# Minibinder mutants against an ESAT-6-like protein

The target was a bacterial ESAT-6-like protein.

Target sequence: MASNTVQVNYDEMTTIIKSMKSEQSEILQLTRQTKSKVDALHNNQWIGDAANKFDNEMAQRILPGMNRVASALGSAADCAQKIVNTIRDADEGTKSFFSNLG

Starting binder: DLSSALRELADFLRENGLDEEAEAIEEAIEDSEDDDDSSELVEAFLDAAEAYLARKIRALERKLSPSDLRSLLTFVRRVISFFAAFSAYIARSR

The predicted pose of the binder on its target:
């Protein structure tokens, strides 16, 4: 193939985007479960210097980072969906322009 | 476990041309033995994940690519595997 012309496969891309959104939802659930387990350690009165360090890392760095990754995945899925929609709308416009017989 | 999930991510990142990020993860695995602390592993993962996602979002904005979408789906599965391992780690030890 001397030149590769990109061909949009709407069905395949829609399937992948749907999977990304479903898996992003699972990531958010895992993030919530992680926070719940950290809170449970607090409720069981784990205390001391190691517990304080762990709490600080979880609250200030790790849980916010997990949320940022989940948000970025959602943004990637949204970006892909917008592009698919734009190309689909252009295809429909082109098809309408050339449709002049019944 | 966390180290196993991170090694899989490092392999994935190398396949996607992110060698510096893969090296950072491998260093974090070695460093976690010195600190007795999983936080470095998780932070290395989060930093690498954000770098990968930023690169892929920019690539998709330039040109829609089924290859990039499949790569993103594979990455999402790595994130799920890692977060599940981390959640289990907290439940069993710290």
């Amino acid at each position: 193939m001397a030149s590769n012309t990109v061909q949009v496969n709407y069905d395949e891309m829609t399937t992948i985007i749907k999977s990304m959104k479903s898996e992003q939802s699972e990531i958010l659930q895992l993030t919530r479960q992680t926070k719940s387990k950290v809170d449970a350690l607090h409720n069981n009165q784990w205390i001391g210097d190691a517990a304080n360090k762990f709490d600080n890392e979880m609250a200030q760095r790790i849980l916010p980072g997990m949320n940022r990754v989940a948000s970025a995945l959602g943004s990637a899925a949204d970006c892909a969906q917008k592009i698919v929609n734009t190309i689909r709308d252009a295809d429909e416009g082109t098809k309408s322009f050339f449709s002049n017989l019944g | 476990d966390l180290s196993s999930a991170l090694r899989e991510l490092a392999d994935f990142l190398r396949e996607n041309g992110l060698d510096e990020e893969a090296e950072a993860i491998e260093e974090a695995i070695e460093d976690s033995e010195d600190d007795d602390d999983s936080s470095e592993l998780v932070e290395a993962f989060l930093d690498a994940a954000e770098a990968y996602l930023a690169r892929k979002i920019r690539a998709l904005e330039r040109k829609l690519s089924p290859s990039d979408l499949r790569s993103l789906l594979t990455f999402v599965r790595r994130v799920i595997s890692f977060f599940a391992a981390f959640s289990a780690y907290i439940a069993r030890s710290r």

All structures and effects on binding described here were predicted by a model, not measured in the laboratory.

## L69F

L69F ranked far lower than the starting binder, the first baseline. The leucine, on binder helix 4, had packed against target M13 and I16, whereas the mutant could not be placed reliably. A rigid aromatic ring was probably too bulky for that spot.

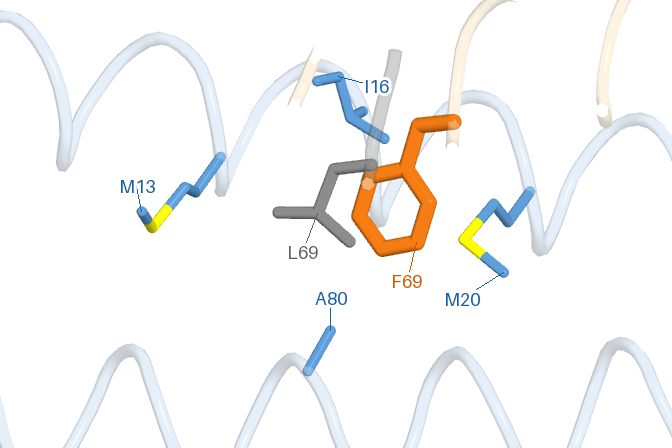
L69F near target M13, I16, M20 and A80, with the old side chain gray, the new one orange and target residues blue. Here and below, any dashes link polar atoms that lie close in one sampled model; the discussion ignores those that don't recur across predictions.

## L53I+E61I+L72Y+F75L

This mutant was far inferior by the score. Binder L53 had rested on target A72 and L73, binder L72 on M20 and A76, and binder F75 on L73, while E61 only grazed target C79. No dependable complex emerged. Reshaping three hydrophobic contacts at once may have spoiled the fit, but no single swap could be blamed.

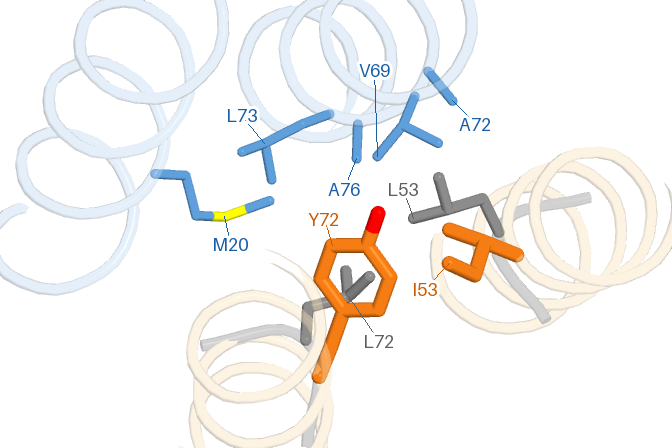
L72Y and L53I beside target M20, V69, A72, L73 and A76.

## R70D

R70D ranked lower than the baseline. The helix 4 arginine had formed a salt bridge with target E12; the aspartate merely brushed I16. Binder L53 gained target V69, but binder L72, A84 and R94 each lost a contact. An acid near E12 was probably unwelcome.

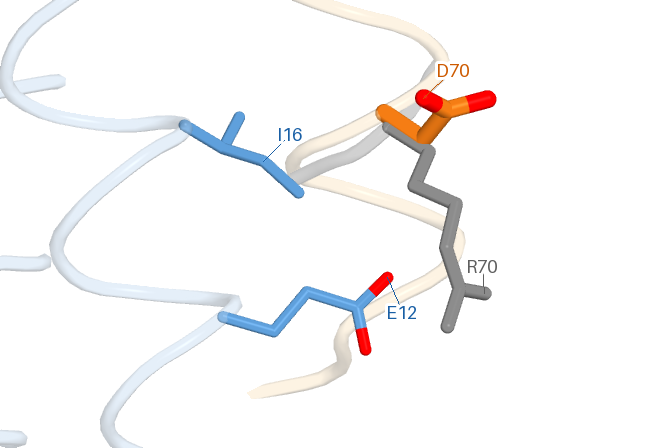
R70D with target E12 and I16.

## R77H

With R77H, the ranking hardly moved, and the baseline stayed. This helix 4 position traded its salt bridge with target E23 for a hydrogen bond to the same residue. Despite small contact changes elsewhere, that polar link apparently sufficed.

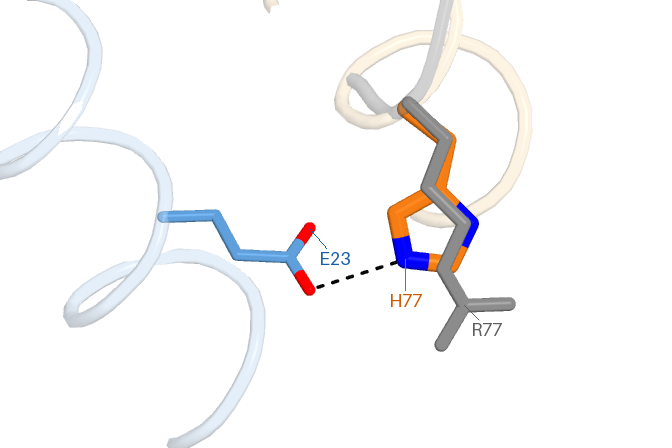
R77H next to target E23.

## L64D

L64D proved inferior by the score. From the loop between binder helices 3 and 4, leucine had reached target M13 and I83. Aspartate made no lasting contact, and binder R94 also lost target W46. A short, charged side chain seemed a poor match for this greasy patch.

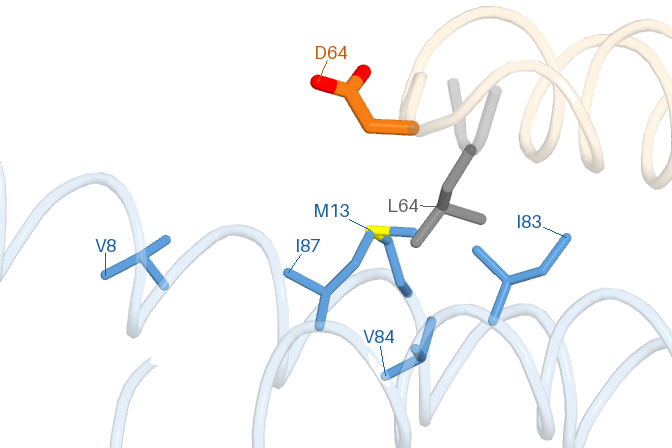
L64D among target V8, M13, I83, V84 and I87.

## R94H

R94H ranked higher and became the baseline. The binder's terminal arginine had lain against target W46; histidine kept that contact and added L41. Its compact ring plausibly settled better against these two hydrophobic residues.

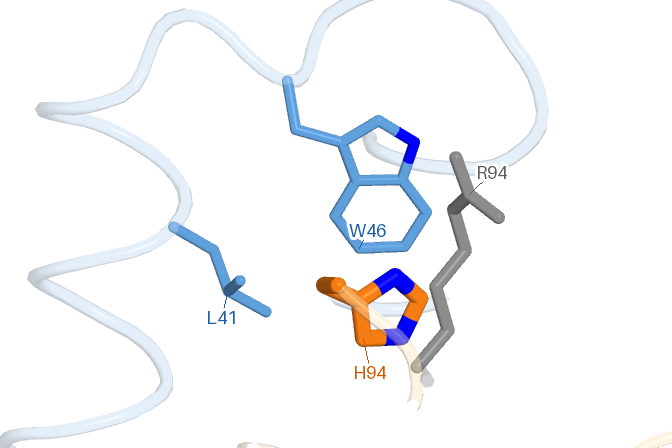
R94H with target L41 and W46, the old binder superposed on the new pose.

## L60I

L60I was superior by the score and was carried forward alongside H94. On binder helix 3, leucine had only skimmed target A76 and I83, whereas isoleucine packed against A80. Branching nearer the backbone probably put bulk where the small alanine left room.

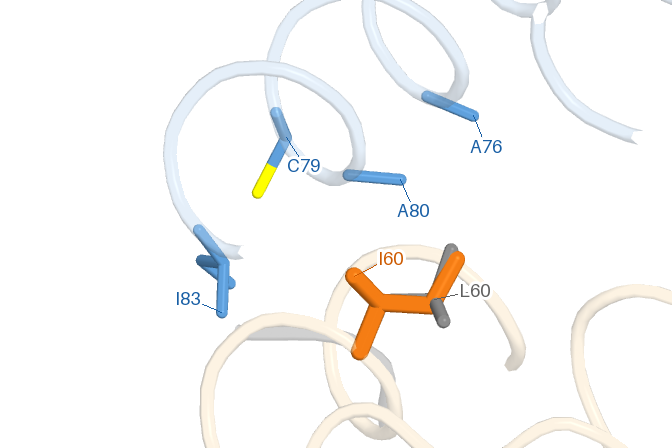
L60I facing target A76, C79, A80 and I83.

## S39H+L46K+I60V+R70Y

These four swaps together ranked far lower. In the baseline, binder S39 had hydrogen-bonded to target E57, L46 had sat against I62, G65 and M66, I60 against A80, and R70 had paired with E12. The mutant's position on the target was uncertain. Lysine in the nonpolar site of L46 was a likely culprit, though it was not tested alone.

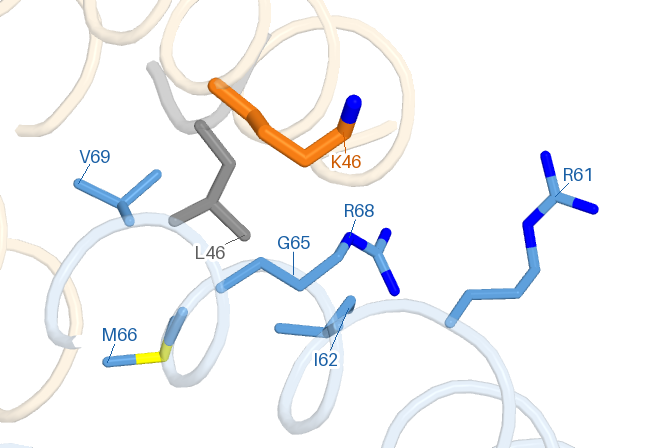
L46K near target R61, I62, G65, M66, R68 and V69.

## S38P+L72V+I80R+S87L

This combination ranked higher, and all four swaps entered the baseline. On binder helix 4, R80 preserved the isoleucine's packing against target E23, E26 and I27 while adding salt bridges to both glutamates. Arginine suits such a site, with a nonpolar stem and a charged tip.

Binder L87 gave up serine's hydrogen bonds to target K37 and leaned on Q33 and T34 instead. V72 retained target M20, and neither residue at binder position 38 held a steady contact. Elsewhere, binder L69 gained target A80 and binder V79 lost target V69. The new salt bridges offered an attractive explanation, but the credit belonged to the set.

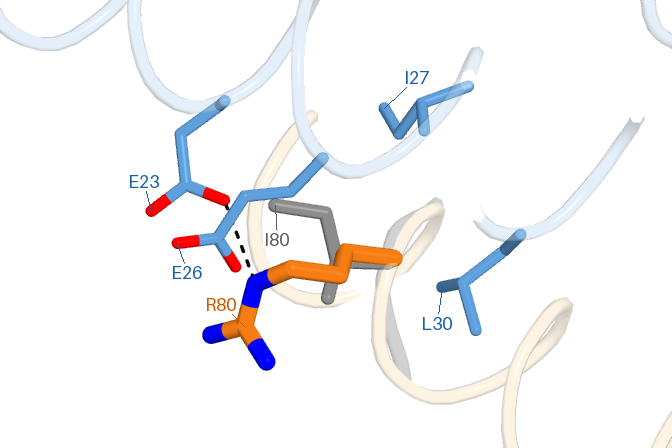
I80R with target E23, E26, I27 and L30.

## S39E+S65E+L69I+R80F

By the score, this mutant was far inferior to the baseline. Binder F80 lost the arginine's salt bridges and only grazed target L30 and T34. Binder I69 touched M20 in place of M13, I16, I17 and A80. Binder E39 left target E57 for a salt bridge with K53, and E65 lost the loop serine's faint touch on M13. So many changed partners suggested that the binder had shifted, though the responsible swap remained unclear.

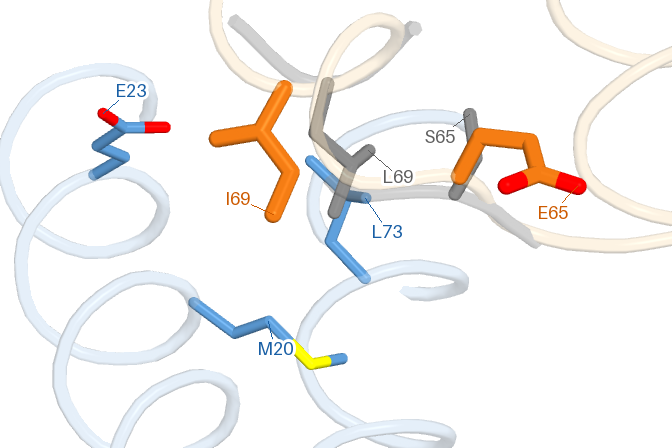
L69I and S65E with target M20, E23 and L73, the old binder overlaid on the new pose.

## P66L

P66L ranked about level with the baseline and was not kept. At the start of binder helix 4, leucine retained proline's contact with target M13 and added E12, while binder L69 lost target A80. The gain and loss may have cancelled.

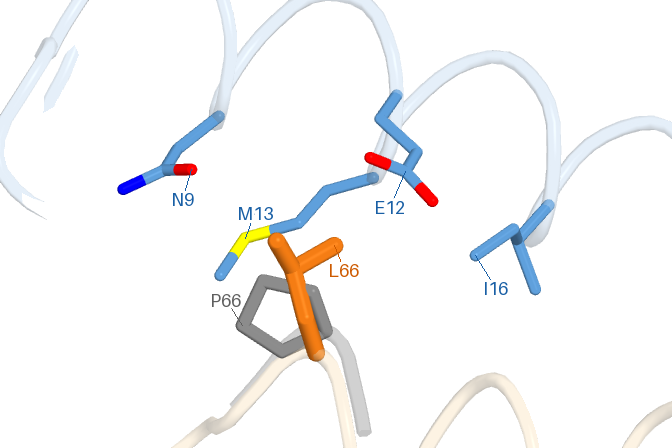
P66L beside target N9, E12, M13 and I16.

## D37S+L46M+A49K+L53M

The ranking fell far lower with this set. Along binder helix 3, L46 had covered target I62, G65 and M66, A49 had met V69, and L53 had met A72 and L73; the loop residue D37 just reached target F54. The mutant gave no trustworthy arrangement. A long, charged lysine facing V69 could have disrupted this hydrophobic stripe, as could the more flexible methionines.

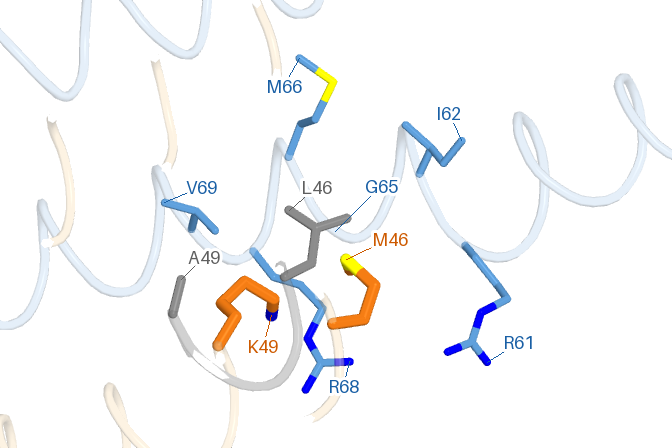
L46M and A49K opposite target R61, I62, G65, M66, R68 and V69.

## E43L

E43L was neither superior nor inferior by the score, so the baseline stood. On binder helix 3, leucine kept the packing against target R61 and I62. It removed both a salt bridge with R61 and a like-charge encounter with target E57, which perhaps offset each other.

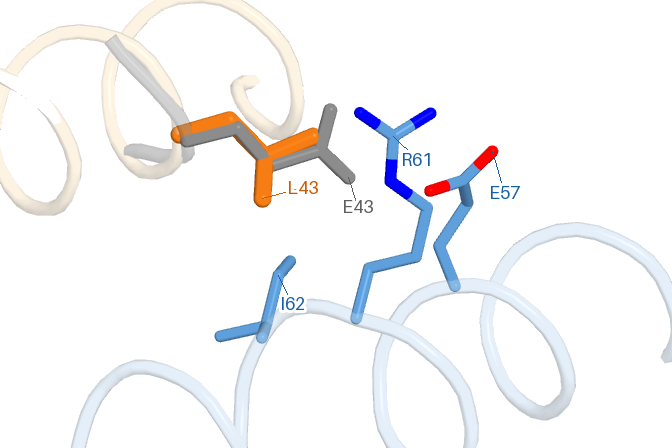
E43L with target E57, R61 and I62.

## V42P+E50R+R70K+F86E

This mutant ranked far lower than the baseline. Binder V42 had packed against target I62, F86 against T34, M58 and I62, and E50 and R70 had formed salt bridges with R68 and E12, respectively. The model found no convincing placement. Possible causes included proline within helix 3, arginine facing R68, and an acid replacing a well-packed aromatic ring.

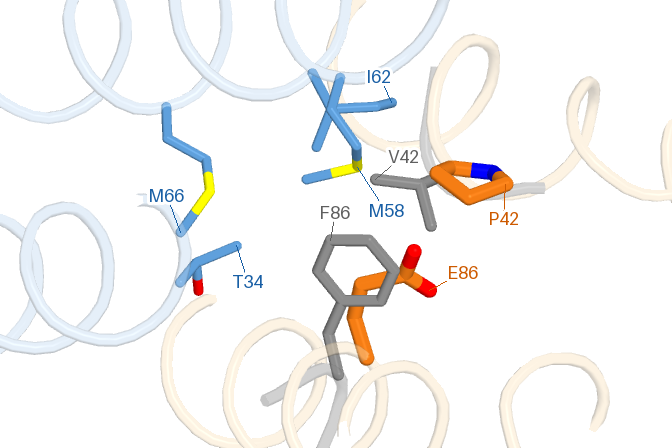
F86E and V42P near target T34, M58, I62 and M66.

## A91E

A91E left the ranking essentially unchanged and was not adopted. Near the end of binder helix 4, glutamate packed against target K37, which alanine had only brushed. No salt bridge appeared despite the opposite charges, perhaps explaining the lack of benefit.

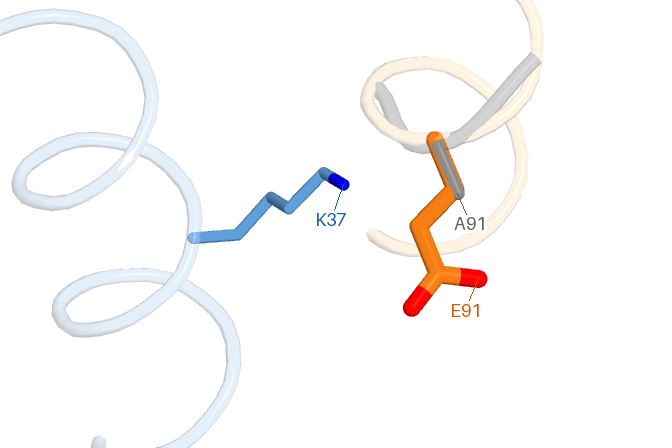
A91E next to target K37.

## P66Y

P66Y ranked much the same as the baseline, which was retained. Tyrosine kept target M13 and added I16, but binder L69 lost target A80 and binder R70 lost its bridge to E12. As with leucine, extra bulk here seemed to trade one contact for another.

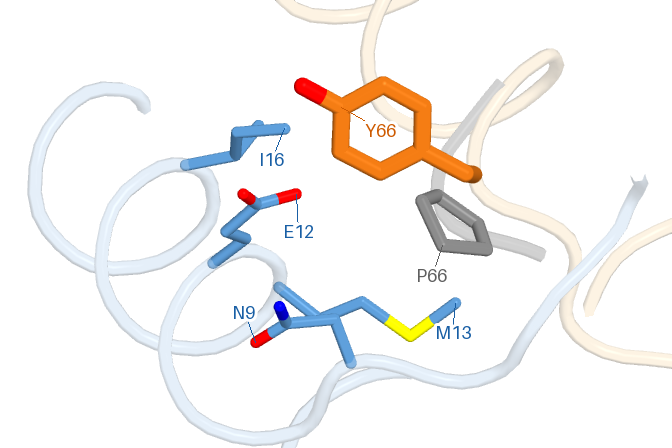
P66Y beside target N9, E12, M13 and I16.

## The final design and what the target wants

The best design carried S38P+L60I+L72V+I80R+S87L+R94H. It ranked far higher than the start, with a confidently predicted interface.

Final binder: DLSSALRELADFLRENGLDEEAEAIEEAIEDSEDDDDPSELVEAFLDAAEAYLARKIRAIERKLSPSDLRSVLTFVRRVRSFFAAFLAYIARSH

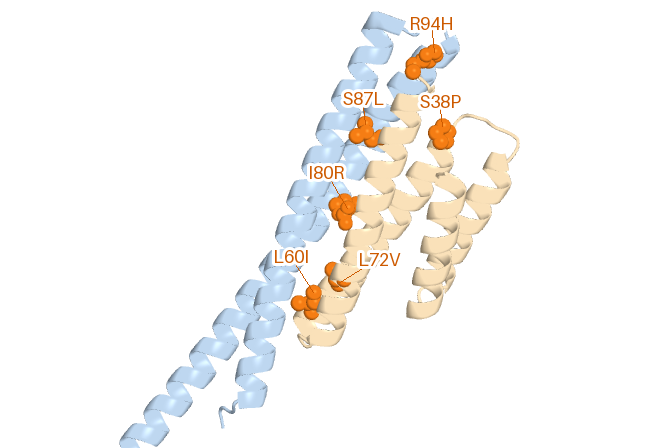
The final complex, with the target pale blue, the binder pale orange and side chains that differ from the start as orange spheres.

The predictions favored a long hydrophobic face on binder helices 3 and 4. Binder V42, L46, A49 and L53 followed the target from I62 to L73, while F83 and F86 covered I27, L30, T34, M58, I62 and M66. Support for these residues came from contacts and combined swaps. Single swaps argued more directly for binder I60 against target A80, leucines at 64 and 69 around target M13, and H94 against target L41 and W46.

Beside this face, the predictions favored positive or hydrogen-bonding partners for the target's acids: binder R70 near E12, arginine or histidine at 77 near E23, and, as part of a combination, R80 between E23 and E26. Binder positions 43, 66 and 91 tolerated the swaps tried without gain.

The predictions argued against an aromatic ring at binder position 69 and aspartate at 64 or 70. Less conclusively, they also disfavored charges within the hydrophobic face, at binder positions 46, 49 and 86.